Mutating a nanobody against an MmcQ/YjbR family protein

Target, an MmcQ/YjbR family DNA-binding protein from Amycolatopsis: MLEPAEVRRIAMALPEVTEAGEGTTPCFQVRRRTFAALVADGTRAHLHLKEADVRAAVEEDPAVFSGQIRQRRLLLEVDLATVDPELFRGLTERAWAWRAPRRLADAGGR

Starting nanobody, numbered sequentially rather than by an antibody scheme: DVQLQESGGGLVQAGGSLRLSCAASGSFSDFNPVGWWRQAPGKEREFVARIRISGAIELADSVKGRFTISIDSAENTLALQMNRLKPEDTAVYYCFARFFRDYWGQGTQVTVSS

Computed backbone of the complex, before any changes:
């Protein structure tokens, strides 16, 4: 189980991340691009990943992961009660890397 | 299916250096994290070093200051530079990469003689 505070800690540890929104449904942005958000009163998260990565996650564990369409984009929705914490951290970091400006992601070691 | 192949192991005297390399059948950018583990005879496999997709580097306390981990994006290789080697560093070293599951190389033997 991942608590909202742990999700926030994971997202905010990444370079140049800011938190937007208030209450139990904040979003996390790199240079004003959202890569992660808490939803459903902190019981689920949305991760902004490549469509191929979203589909792969859902295929791997559809009990934990589902696809969600928001503003014509396929997002990964994650059940925070059941997700493996290290997998969630890795996917959140991947979302950051995909949304970060190329220069910042390259400086991060890619 | 992802394949990882280590190279660069061998026999070296204490105080010496070795550089390990790992090649992958897929891009290292597809994994988070990537790194190195080792296993000495009769012991459990232990963490050595890893790089996260964010660029964060983590090293085991026993190798800090002596080992350096890096990715060569142009060659798509993961490297472990091992300096000031000690007999206690003797082990099989495994390349590691994670996505939804863990991928391991076959291992390369490093032997440090006194």
């Amino acid at each position: 189980m991942l608590e909202p505070a742990e999700v926030r800690r994971i997202a905010m540890a990444l370079p140049e991340v800011t938190e937007a929104g208030e209450g139990t449904t904040p979003c996390f942005q790199v240079r004003r691009r959202t890569f992660a958000a808490l939803v459903a009163d902190g019981t689920r998260a949305h991760l902004h990943l490549k469509e191929a990565d979203v589909r792969a996650a859902v295929e791997e564990d559809p009990a934990v992961f589902s696809g969600q369409i928001r503003q014509r984009r396929l997002l990964l929705e994650v059940d925070l009660a059941t997700v493996d914490p290290e997998l969630f951290r890795g996917l959140t970091e991947r979302a950051w890397a995909w949304r970060a400006p190329r220069r910042l992601a390259d400086a991060g070691g890619r | 299916d992802v394949q990882l192949q280590e190279s660069g192991g061998g026999l070296v005297q204490a105080g010496g250096s070795l550089r390990l390399s790992c090649a992958a059948s897929g891009s290292f950018s597809d994994f988070n994290p990537v790194g190195w583990w080792r296993q000495a005879p009769g012991k459990e496999r232990e963490f050595v070093a890893r790089i996260r997709i964010s660029g964060a580097i983590e090293l085991a306390d026993s190798v800090k200051g002596r080992f350096t981990i890096s990715i060569d994006s142009a060659e798509n290789t993961l490297a472990l530079q091992m300096n000031r080697l000690k007999p206690e560093d003797t082990a099989v070293y495994y390349c590691f990469a994670r996505f939804f599951r863990d991928y391991w190389g076959q291992g390369t033997q490093v032997t440090v003689s006194s």

Every structure and binding outcome here is a computed prediction, not a measurement.

1. Can you tell me whether S29G/N32P improves or worsens predicted binding? Result: It worsens it relative to the reference, the best design so far, here the starting nanobody. In CDR1, N32 hydrogen-bonds to target E93 and the backbone of target G90. Proline has no donor and makes no lasting contact, a likely cost, while position 29 only grazes target R94 either way. Binder E58 also loses its salt bridge to target R89.

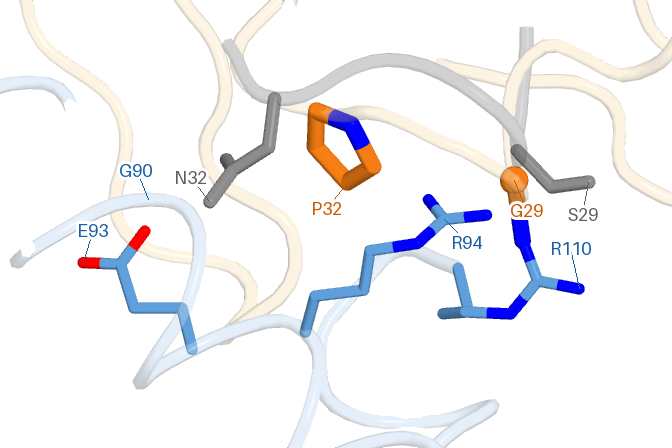
S29G/N32P near target G90, E93 and R94, with old side chains gray, new ones orange and target residues blue. Dashes in these pictures mark polar contacts in a single prediction; the text follows the consensus of the predictions, so the two can differ.

2. If we make N32D/I53V, do we lose predicted affinity? Result: Yes, it falls sharply, and no reliable pose emerges. Aspartate would put a negative charge beside target E93, where N32 hydrogen-bonds. In CDR2, valine may be too short to match the packing of I53 on target E93, R94 and A97.

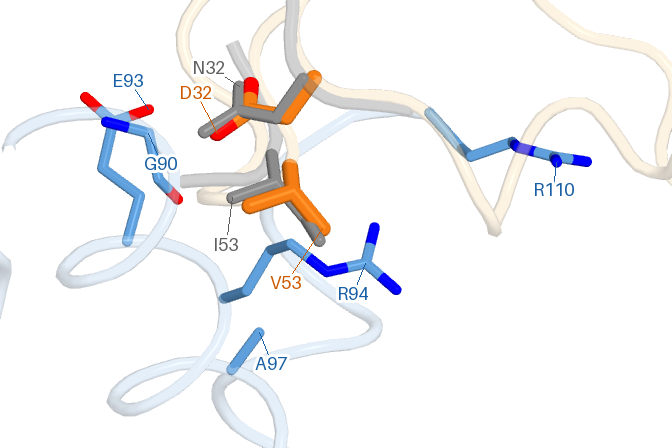
N32D/I53V with target G90, E93, R94 and A97.

3. Is the S29Y/F100Y variant expected to enhance binding? Result: No, it greatly reduces it, leaving the pose uncertain. F100 in CDR3 rests on target A56, A57, E60 and L91, a largely nonpolar patch that may not welcome a hydroxyl. The added bulk at peripheral position 29 could also be responsible.

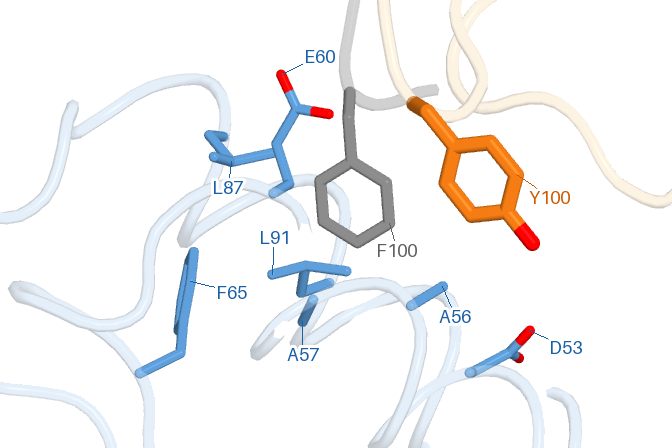
F100Y laid onto the reference pose, near target A56, A57, E60 and L91.

4. Is F31R/F100I a predicted gain of affinity? Result: Yes, affinity improves, and this becomes the reference. F31 only brushes target R94, whereas R31 makes a backbone hydrogen bond to target R110. I100 keeps nonpolar packing on target A57, E60 and L91, and binder F99 now reaches target A56. Either mutation could supply the gain.

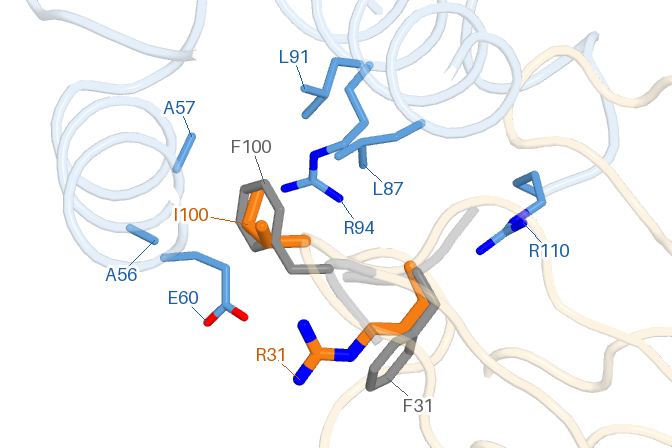
F31R/F100I with target A57, E60, L91 and R110.

5. How is modelled binding affected by D30Y/R52K? Result: Very negatively, with no dependable pose. R52 in CDR2 forms salt bridges with target E86 and E93, and lysine, though still positive, may not span them as arginine's broad tip does. D30 bonds to target R94 through its backbone, which tyrosine might displace.

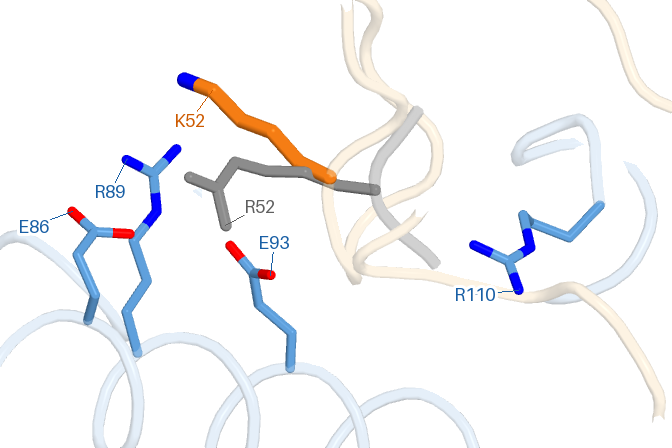
R52K laid onto the reference pose, near target E86, R89 and E93.

6. Does R98V/R101H improve or worsen computed binding? Result: It worsens it, and the nanobody docks differently. In CDR3, R101 gives up a salt bridge with target E60 for histidine's hydrogen bond, probably a weaker attraction. R98 lightly touches target E86 and L87, while V98 meets target R94 and R110. The changed pose makes these effects hard to separate.

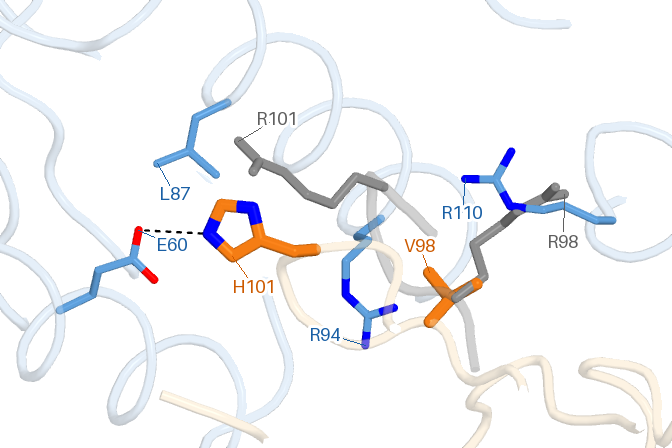
R98V/R101H near target E60, L87, R94 and R110, with the old binder laid onto the new pose.

7. If we make N32L/F99Y, do we lose predicted affinity? Result: Yes, a great deal. Y99 keeps phenylalanine's packing and adds a hydrogen bond to target D53, and binder R31 gains contacts, including a salt bridge to target D106. But leucine cannot replace N32's hydrogen bonds to target G90 and E93, and binder I53 leaves target A97. Those losses seem to dominate.

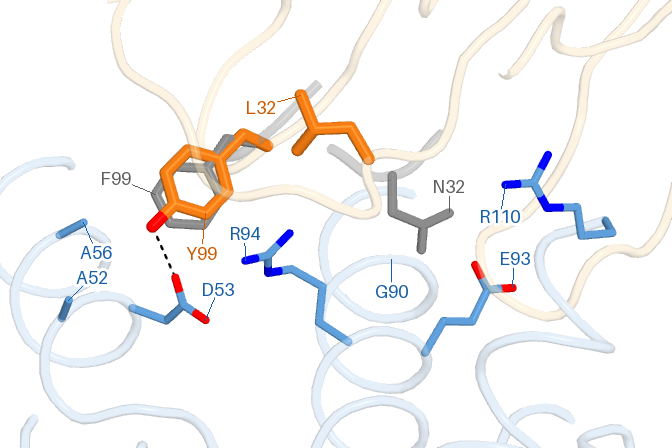
N32L/F99Y with target D53, A56, G90, E93 and R94.

8. Does the R31F/N32A variant enhance predicted binding? Result: No, it reduces it. Restoring F31 removes the backbone bond to target R110, and A32 merely sits against target G90 where asparagine hydrogen-bonds. Extra packing by binder R52 and R98 apparently does not compensate.

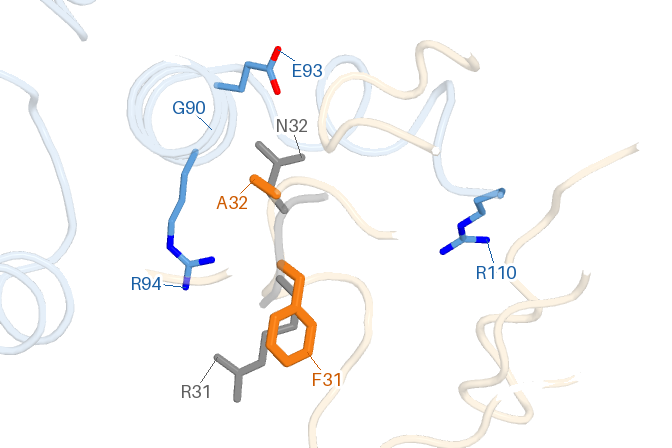
R31F/N32A with target G90, E93, R94 and R110.

9. Is R98L/R101K expected to be a gain of affinity? Result: No, it reduces affinity greatly. L98 packs against target E86, which R98 only skims, but brings no charge to that acidic residue. K101 stays positive yet loses R101's salt bridge and packing with target E60, suggesting that arginine's reach and shape matter.

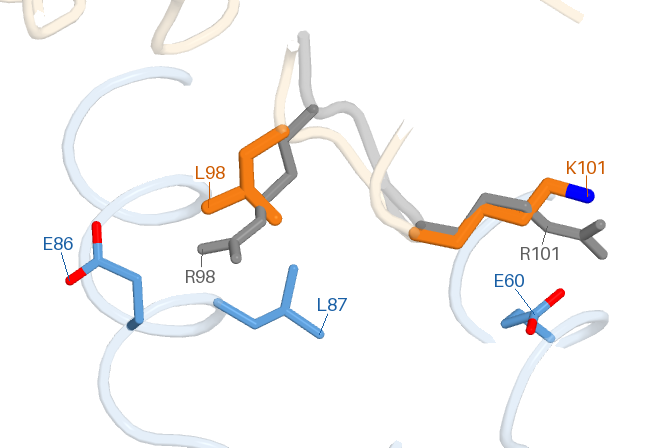
R98L/R101K with target E60, E86 and L87.

10. How is predicted binding affected by S29Y/I53W? Result: Very negatively, and the model finds no convincing pose. Tryptophan may be too large for the place I53 occupies against target E93, R94 and A97. However, S29 hardly meets the target, and S29Y also appears in design 3, so it remains a suspect.

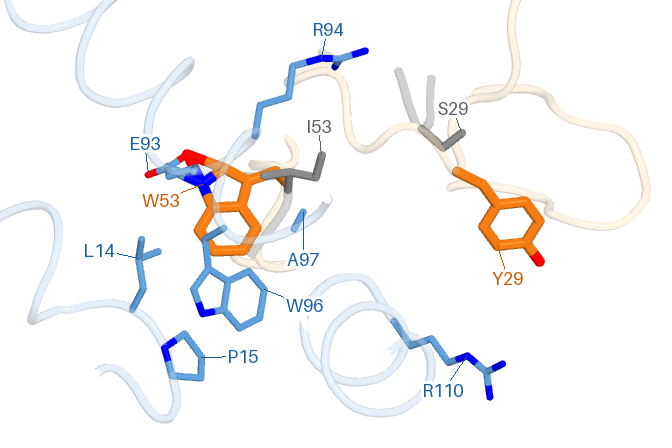
S29Y/I53W with target E93, R94, W96, A97 and R110.

11. Can you tell me whether D30E/G55M improves or worsens modelled binding? Result: It worsens it considerably. E30 retains the backbone bond to target R94. In CDR2, M55 packs on target G108 but loses glycine's backbone hydrogen bond to it. The loop may need glycine's flexibility, though the contacts hardly explain so large a drop.

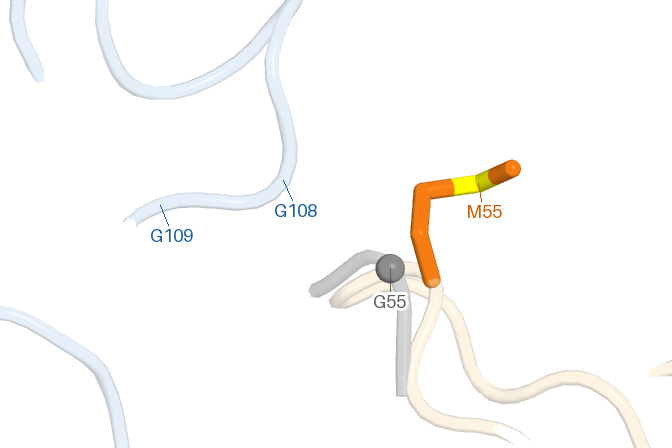
G55M with target G108 and G109.

12. If we make R31K/F99Y, do we lose predicted affinity? Result: No, we gain it, and both mutations enter the reference. K31 preserves the backbone bond to target R110. Y99 keeps the ring packing on target D53, A56 and R94, while its hydroxyl can donate to the D53 carboxylate. That new hydrogen bond plausibly helps, and it points to N32L as the problem in design 7.

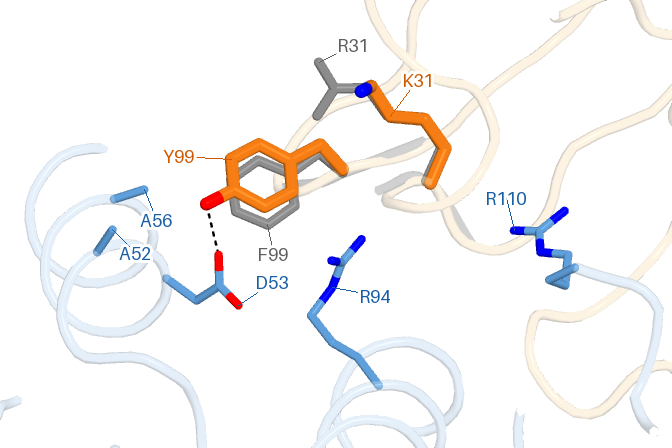
R31K/F99Y with target D53, A56, R94 and R110.

13. Is the D30W/R98Y variant expected to enhance binding? Result: No, it reduces it severely, with no trustworthy pose. D30 bonds to target R94 through its backbone, and R98 lies loosely beside target E86, L87 and R94. Large rings may crowd either site, but without a pose this is conjecture.

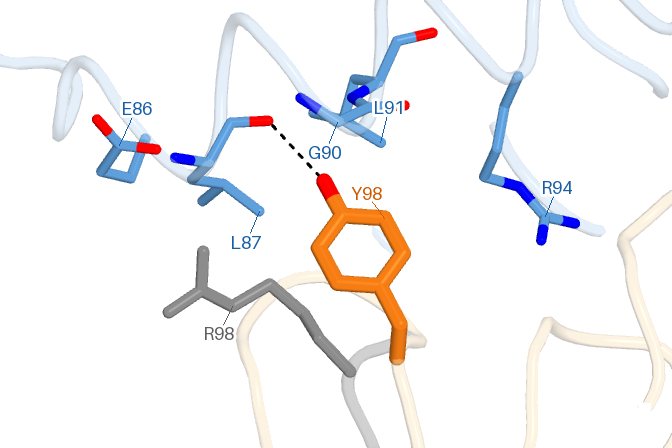
R98Y with target E86, L87, G90, L91 and R94.

14. Is D102R a predicted gain-of-affinity mutation? Result: Yes, affinity improves, and it joins the reference. D102 in CDR3 has no stable target contact, whereas R102 forms a salt bridge with target D84. Binder R98 now pairs with D84 too, and binder N32 packs on target R94. The charge reversal appears to suit this acidic spot, even though binder D30 ends up near the like-charged target D53.

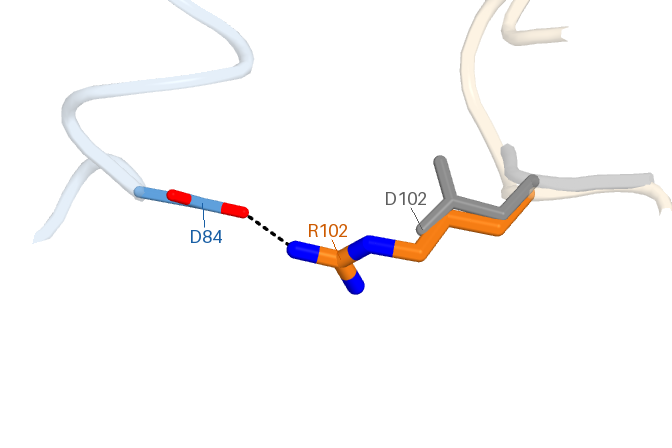
D102R with target D84.

15. How is computed binding affected by Y99G/I100F? Result: It isn't, really, so the reference stays. Glycine gives up Y99's hydrogen bonds and packing with target D53, A56 and R94, and binder F28 loses its backbone bond to target R110. F100 covers target L87 and L91 as well as the patch I100 touches, which may offset those losses.

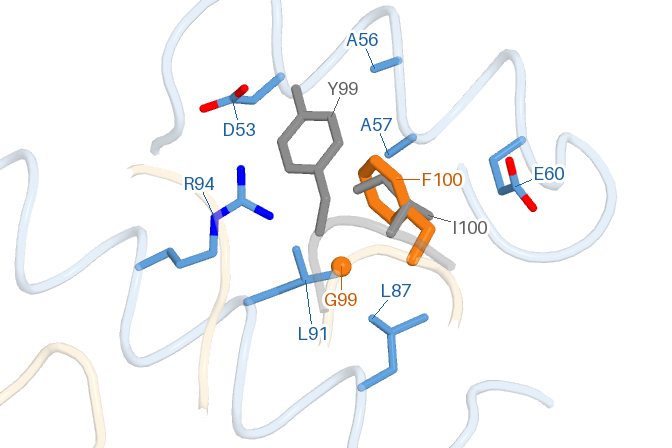
Y99G/I100F with target D53, A56, A57, E60, L87, L91 and R94.

16. Does I53N/R98A improve or worsen predicted binding? Result: It worsens it greatly, and the pose becomes unreliable. Polar asparagine probably replaces I53's packing on target E93, R94, A97 and R110 poorly. Alanine cannot maintain R98's salt bridge to target D84 or match its reach to target L87.

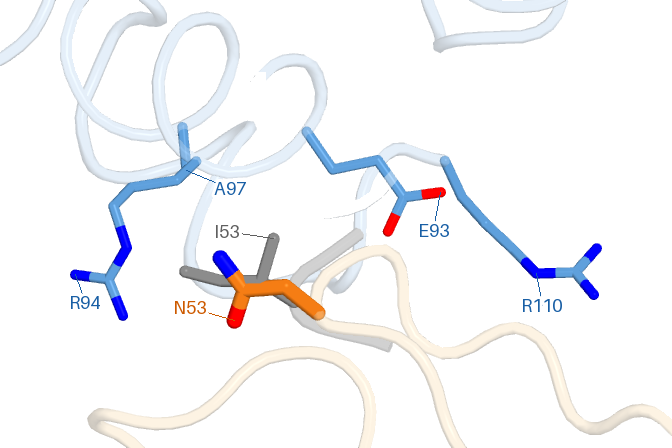
I53N with target E93, R94, A97 and R110.

The best overall is design 14, carrying F31K/F99Y/F100I/D102R. It is predicted to bind far better than the starting nanobody, with a confidently modelled interface.

Final sequence: DVQLQESGGGLVQAGGSLRLSCAASGSFSDKNPVGWWRQAPGKEREFVARIRISGAIELADSVKGRFTISIDSAENTLALQMNRLKPEDTAVYYCFARYIRRYWGQGTQVTVSS

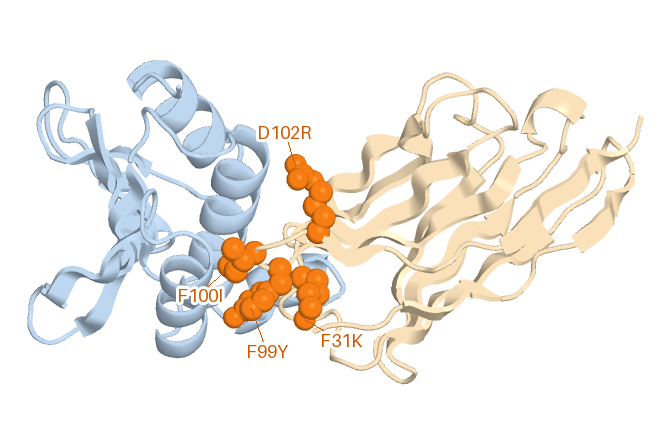
The final complex, with the target pale blue, the binder pale orange and side chains that differ from the start as orange spheres.

The predictions favor arginines facing this target's acidic residues: binder R52 against E86 and E93, R101 against E60, and R98 and R102 against D84. Binder E58 supplies the opposite charge for target R89. They also favor a small hydrogen-bonding amide at binder position 32, beside target G90 and E93, and a medium nonpolar side chain, isoleucine, at binder position 53.

In CDR3, the favored pairing is Y99 against target D53 and a hydrophobic residue at 100 over target A56 and A57, although G99 with F100 does about as well. In CDR1, lysine or arginine at 31 accompanies a backbone bond to target R110.

Designs fare worse in the predictions when they replace binder D30, N32, I53, G55 or R98, put tyrosine at 29 or 100, or swap R52 or R101 even for lysine. All these mutations come in pairs, so each warning is tentative, and only D102R shows its effect alone.